The target is a coiled coil domain-containing protein from Planctomycetaceae: MLRNDYLKKLEKRIDECNTLIEEWELKAQQKEADLKITCERHLVELRQRRDEAQTRFQEIQTAGEEAWEDMKIGTEQALADLRARMEQAASRFN

The starting binder is a nanobody of 113 residues: EVQLVESGGGVVQPGGSLRLSCVASRIDGGIESMAWYRQTPGNQRDWLATITSGGFPYYADSVKGRFTVSRDNAKNTVYLQMNSLRPEDTALYYCRDDIEGYWGQGTLVTVSS

Predicted starting complex, target first:
């Protein structure tokens, strides 16, 4: 896959996760106080993982042609970790 | 265009095992990050596992310890080894190219006595 195509599609995958986190932020505000606290703890971790994925994406975006393929592995791991954390938390936000 | 074909589904008794395969064709440069999902009627597709380009596996809590994802890059194939199967594992199982966003057609797994 060409670099620019890969990066465009990777950005879309990260944006999908961020959109869901934003939806969960709105749902958390509607919860009763103790449920809201639990949801906010999950959101803190999810935002941290989203930020890590975005940072790795920014780094791969600015990398030279020789380095960017080596950076795929770390970026894919950050995205997969984010998805796993979101799956673990999903029932809190339904 | 990338084409993903799952296989290995079937009927198995509770406690049994199955190994699913996902073969990618028409791919330039090999497969990237790949994932397995499953779907029951009337529900969204549930993420089960991801295996990165580097071969690092990630699992949903519901299948961790029972399912193993692996890849054979020479064959452009990913596998899902499913052990200790339960009736609630009955579903249509899909592989997905996580970067391209393509889905396979699915392979049916039925766990029943």
């Amino acid at each position: 896959m060409l670099r620019n195509d890969y990066l465009k599609k990777l950005e879309k995958r990260i944006d999908e996760c961020n959109t869901l986190i934003e939806e969960w932020e709105l749902k958390a505000q509607q919860k009763e106080a103790d449920l809201k606290i639990t949801c906010e703890r999950h959101l803190v971790e999810l935002r941290q993982r989203r930020d890590e994925a975005q940072t790795r994406f920014q780094e791969i975006q600015t990398a030279g042609e020789e380095a960017w393929e080596d950076m795929k592995i770390g970026t894919e791991q950050a995205l997969a970790d984010l998805r796993a954390r979101m799956e673990q938390a999903a029932s809190r936000f339904n | 265009e990338v084409q993903l074909v799952e296989s290995g589904g079937g009927v198995v008794q509770p406690g049994g095992s199955l190994r699913l395969s996902c073969v990618a064709s028409r791919i330039d440069g090999g497969i990237e990050s790949m994932a397995w999902y499953r779907q029951t009627p009337g529900n969204q597709r549930d993420w089960l596992a991801t295996i990165t380009s580097g071969g690092f596996p990630y699992y949903a809590d519901s299948v961790k310890g029972r399912f193993t994802v692996s890849r054979d890059n020479a064959k452009n194939t990913v596998y899902l080894q499913m052990n200790s199967l339960r009736p609630e594992d009955t579903a249509l199982y899909y592989c997905r190219d996580d970067i391209e966003g393509y889905w396979g057609q699915g392979t049916l797994v039925t766990v029943s006595s």

The site is largely helical, with target M1, Y6, K9 and R13 on one stretch and K72 through E87 on another. The nanobody's CDR3 meets the first stretch and target R83, CDR2 and framework W47 follow the second, and CDR1 reaches both. Residues are numbered sequentially along each chain, without an antibody scheme. All structures and binding effects here are computed, not measured.

The first variant, S33I, is predicted to improve on the starting design. Both side chains rest against target E76 from CDR1, but isoleucine offers more nonpolar surface, which may cover the glutamate's carbon stem better. Binder Y58 also gains contact with target A84. I33 is carried forward.

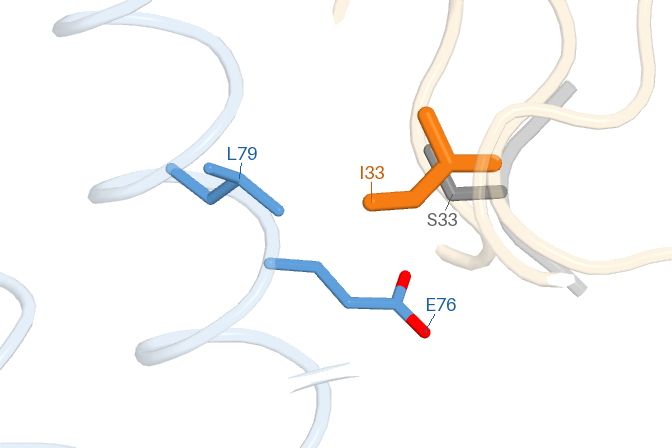
S33I beside target E76 and L79, with the old side chain gray, the new one orange and target residues blue. These views use one predicted model apiece and draw its polar contacts as dashes; the text goes by what most predictions agree on, which may be fewer bonds.

With I33V, predicted affinity is compromised. Valine still touches target E76 but is one carbon smaller, so it presumably fills the space less well. I33 stays.

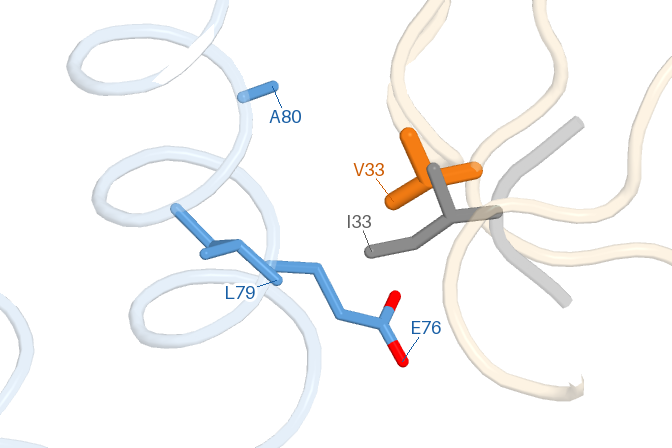
I33V beside target E76, L79 and A80.

In silico, the affinity of the D98S and E100K variant falls far below that of the best design so far. In that design, binder D98 makes a backbone hydrogen bond to target R13, and E100 forms a salt bridge with target K9. The variant cannot be placed reliably, perhaps because it removes acids and adds a lysine opposite a positive patch. Both swaps are dropped.

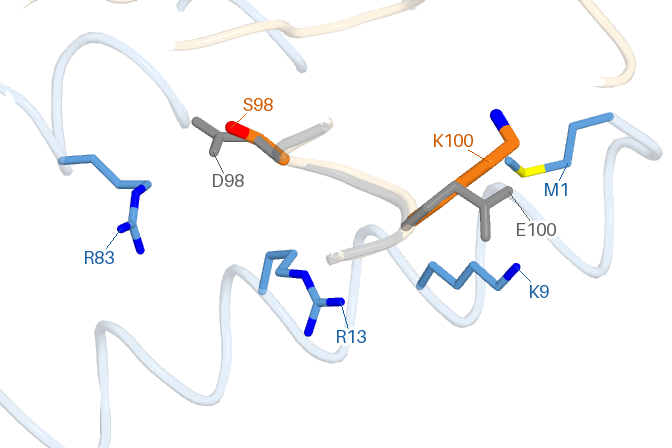
D98S and E100K laid onto the earlier design's pose, with target M1, K9, R13 and R83.

Relative to the best design so far, F56I with G101E is expected to bind worse. Binder residue 56 keeps its contact with target Q77. E101 forms salt bridges with target K12 and R13, which glycine cannot, but sits near the like charge of target E16, while binder E32 leaves target Y6. New salt bridges do not guarantee a net gain, and the pair is discarded.

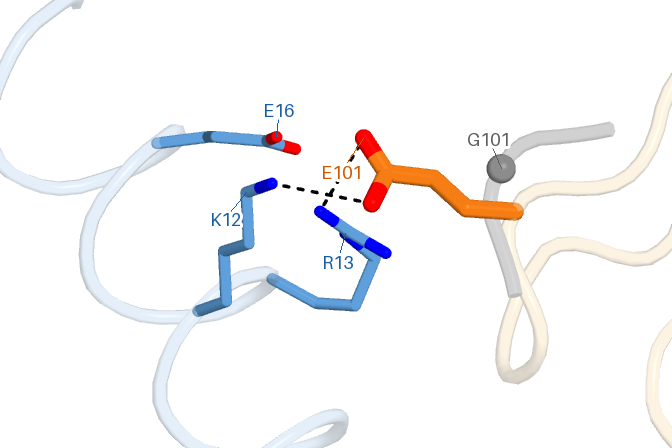
G101E with target K12, R13 and E16.

Think of D98K with E100G as a large predicted downgrade to binding. Again no dependable pose emerges. A lysine at binder 98 would face target arginines, and glycine at 100 cannot pair with target K9, so poor charge matching is a plausible cause. Both acids stay.

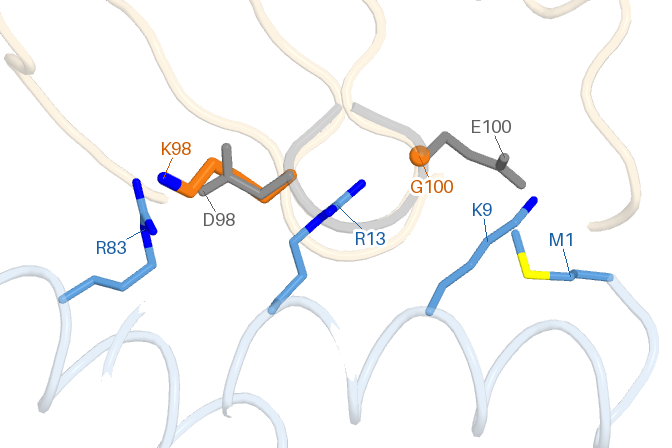
D98K and E100G laid onto the earlier design's pose, with target M1, K9, R13 and R83.

For the variant with D28E and T50I, modelled binding improves greatly. Binder residue 28 only skims the target's N-terminus before and after. In CDR2, T50 hardly reaches target A80, whereas I50 sits against it, a natural nonpolar match. Binder Y37 now presses on target E87, and D98 gains a salt bridge to target R13. The contacts point toward T50I, though neither swap is tested alone. Both are kept.

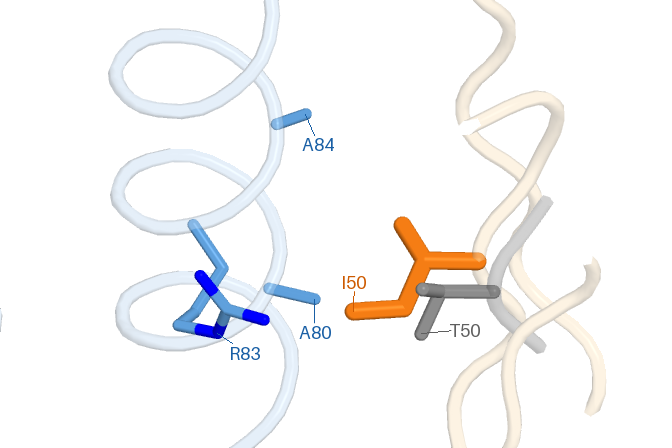
T50I with target A80, R83 and A84.

The prediction for G54E with D98E is a steep decline from the best design so far. Binder E54 picks up target I73, but E98 keeps only the salt bridge to target R83, giving up the aspartate's bonds to R13. Binder Y37 also loses target E87. Length may matter at 98 as well as charge, although G54E could share the blame. Neither is retained.

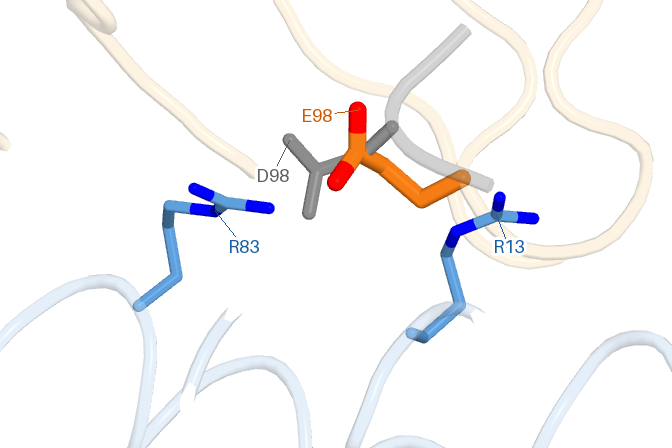
D98E with target R13 and R83.

With S53K and Y58F, predicted affinity is essentially unaltered. Binder K53 gives up the serine's hydrogen bonds to target E76. F58 still covers target A80, D81 and A84 but lacks the hydroxyl that bonds to the backbone of Q77. New contacts from binder E32 to target E76 and I33 to target A80 may compensate, as may a positive charge near E76. The best design so far stands.

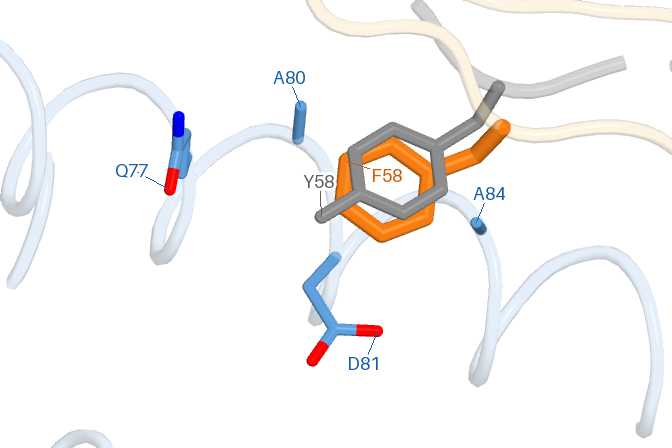
Y58F with target Q77, A80, D81 and A84.

In silico, G29Y with S53V lowers affinity sharply. Binder Y29 gains contact with target M1 and a hydrogen bond to its backbone. V53, however, loses the bonds to target E76 and offers no favorable charge in return, while binder E32 parts from target Y6 and K72. The pair is set aside.

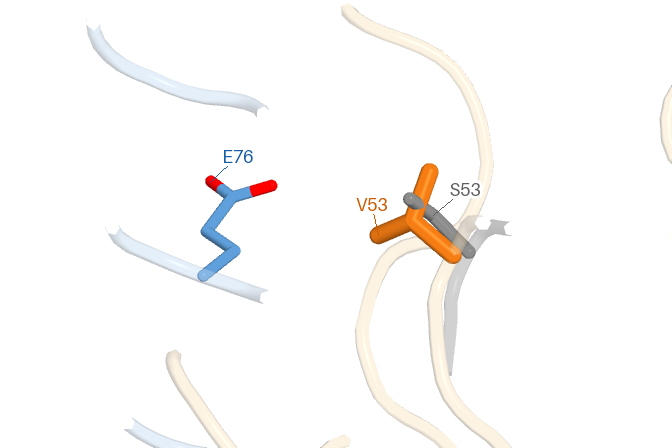
S53V with target E76, the old binder laid onto the new pose.

Relative to the best design so far, S53E is expected to bind far worse. The backbone hydrogen bond to target E76 survives, but a hydroxyl that bonded to that glutamate gives way to an acid that probably repels it. Binder I99 also loses target Y6. S53 stays.

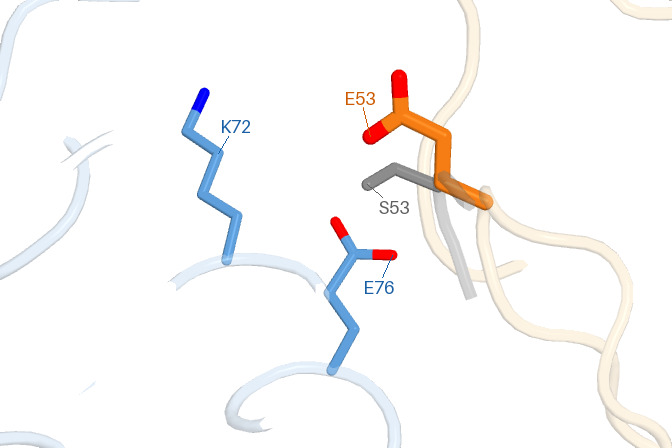
S53E with target K72 and E76.

Think of E28D with I33S as a major downgrade in computed binding. These reversions give binder D28 a backbone hydrogen bond with target M1 and S33 a hydrogen bond to target E76. Yet binder D98 loses target R13, and Y37 no longer leans on target E87. The result agrees with the earlier single swaps at 33, where nonpolar bulk seems to help. E28 and I33 remain.

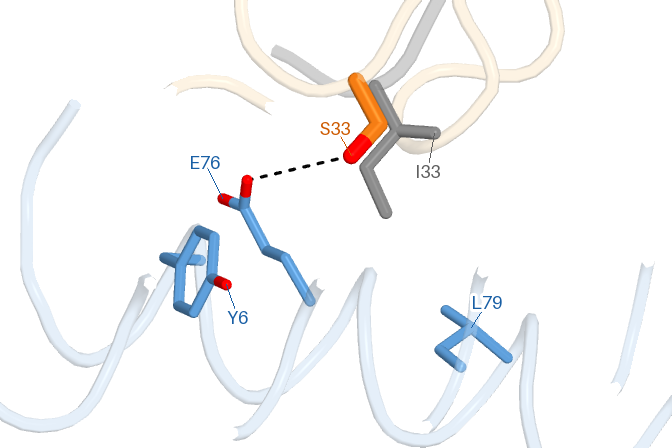
I33S with target Y6, E76 and L79.

For the S53N and F56L variant, predicted binding deteriorates markedly. Binder L56 still meets target Q77, but N53 loses the hydrogen bonds to target E76 and only grazes I73. Neighboring binder T52 loses E76 too. Neither swap is adopted.

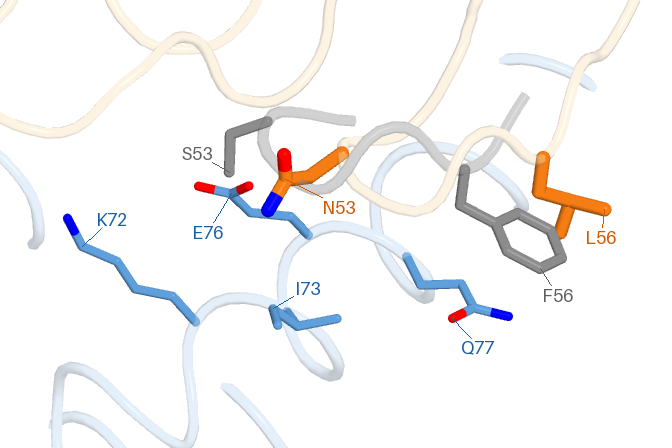
S53N and F56L with target K72, I73, E76 and Q77.

The prediction for S53N alone is likewise a steep decline, so this swap is enough to explain the preceding result. The bonds to target E76 vanish again, and binder E32, Y37 and T52 lose contact surface. Asparagine can form hydrogen bonds, but apparently not in serine's geometry, and it lacks lysine's positive charge. Serine is retained.

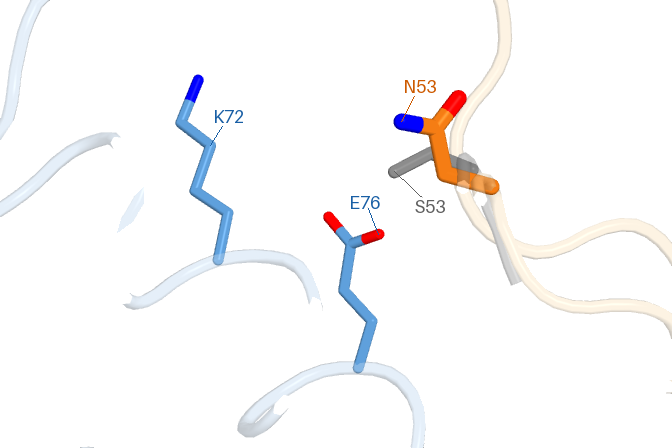
S53N with target K72 and E76.

With F56N and D98N, modelled affinity is severely compromised. Binder N56 scarcely reaches target Q77, where the ring lay. N98 has nearly the shape of aspartate but no charge, and the salt bridges to target R13 and R83 disappear. Either loss could matter, and both swaps are dropped.

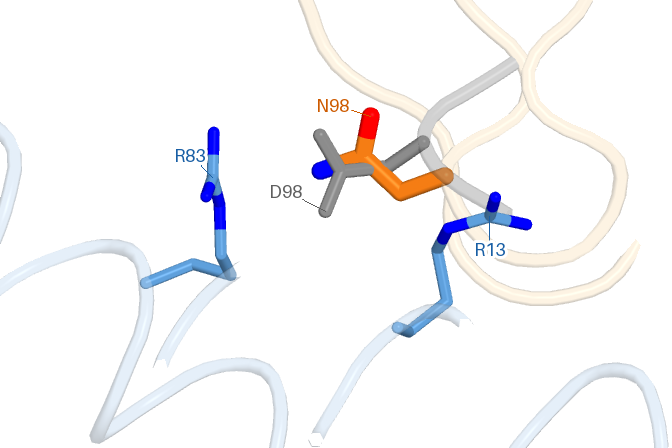
D98N with target R13 and R83.

In silico, E32Y with F56Y raises affinity above the best design so far. Binder E32 touches target Y6 and pairs with K72, but lies near the like charge of E76. Y32 gives up that salt bridge, escapes the repulsion and lays its ring against target M1 and Y6. Binder Y56 meets target Q77 much as phenylalanine does. The visible change is at 32, but the gain belongs to the pair, and both are carried forward.

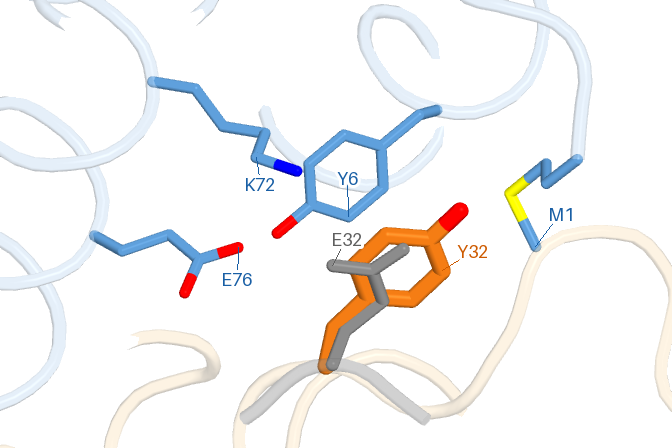
E32Y with target M1, Y6, K72 and E76.

Relative to this new design, Y58F with Y59H is expected to bind far worse. Binder F58 keeps its nonpolar contacts but loses the hydrogen bond to the backbone of target Q77, and H59 loses a marginal contact with target Q88. Since Y58F appeared earlier in a neutral pair, these small changes do not readily explain so large a drop. Both tyrosines stay.

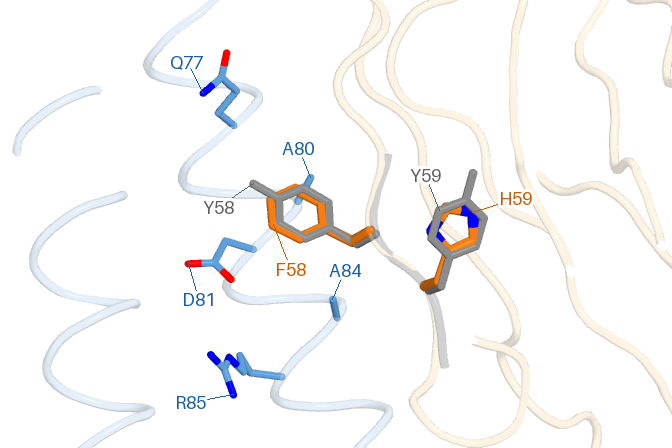
Y58F and Y59H with target Q77, A80, D81, A84 and R85.

Think of Y32E with Y58L as a predicted downgrade to binding. Binder E32 loses target M1 and returns a negative charge near E76. L58 keeps target A80 and D81 but loses A84 and the bond to Q77. A new hydrogen bond from binder Y56 to target D81 apparently cannot make up for the missing rings. The pair is discarded.

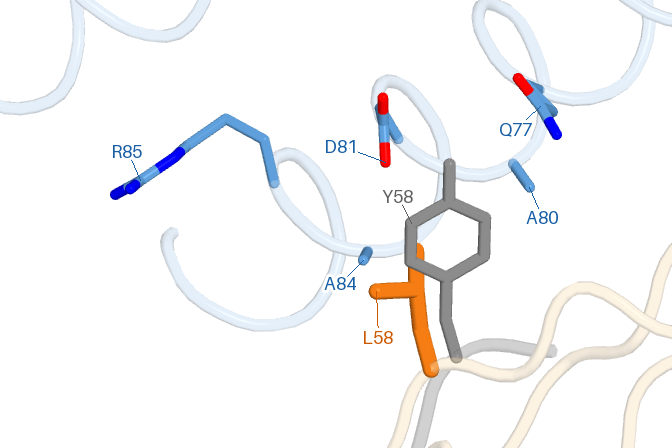
Y58L with target Q77, A80, D81, A84 and R85.

For the Y32G and I50T variant, computed binding deteriorates greatly. Binder G32 has no side chain to cover target M1 and Y6, and T50 draws back from target A80. Framework Y37 and W47 lose contacts too. CDR3 gains backbone hydrogen bonds, but these seem a poor substitute for nonpolar surface. Y32 and I50 remain.

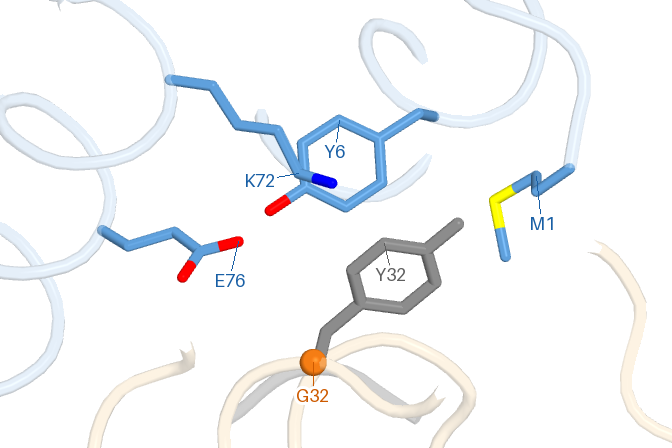
Y32G with target M1, Y6, K72 and E76.

The prediction for Y56T with D98N is a large decline. The swaps remove the binder's ring beside target Q77 and its charge between target R13 and R83, and the variant finds no reliable placement. This echoes F56N with D98N, again without separating the positions. Neither swap is kept.

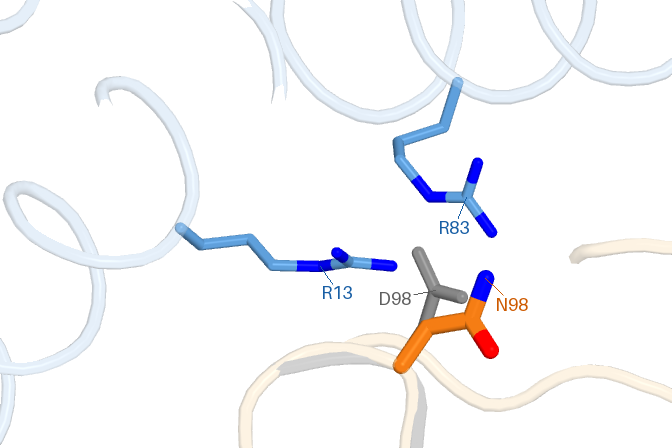
D98N laid onto the earlier design's pose, with target R13 and R83.

The best design overall carries D28E, E32Y, S33I, T50I and F56Y. It is predicted to bind far better than the start, with a confidently modelled interface.

Its sequence is: EVQLVESGGGVVQPGGSLRLSCVASRIEGGIYIMAWYRQTPGNQRDWLAIITSGGYPYYADSVKGRFTVSRDNAKNTVYLQMNSLRPEDTALYYCRDDIEGYWGQGTLVTVSS

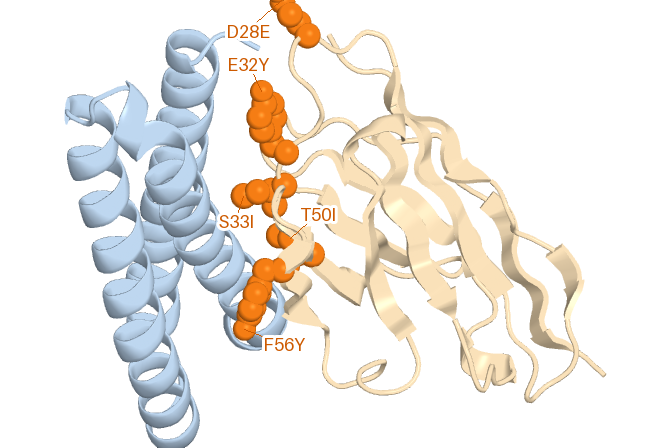
The whole final complex, with the target pale blue, the binder pale orange and side chains that differ from the start as orange spheres.

Against this target, the predictions favor nonpolar bulk along the helices: binder I33 against target E76 and L79, and I50 against A80. They favor rings at binder 32 for target M1 and Y6, at 56 for Q77, and at 58 for A80, D81 and A84, although the evidence for these and for I50 comes from paired swaps. Framework Y37 and W47, never varied, extend the interface around target E87.

The predictions also favor precise polar partners. Binder S53 hydrogen bonds to target E76, and only lysine, alongside Y58F, is tolerated in its place. Binder D98 pairs with target R13 and R83, and E100 with target K9. Every variant that replaces D98 fares far worse, though each carries another swap. The changes to avoid are an acid or asparagine at 53, a smaller side chain at 33, and loss or reversal of the CDR3 negative charges that face the target's basic patch.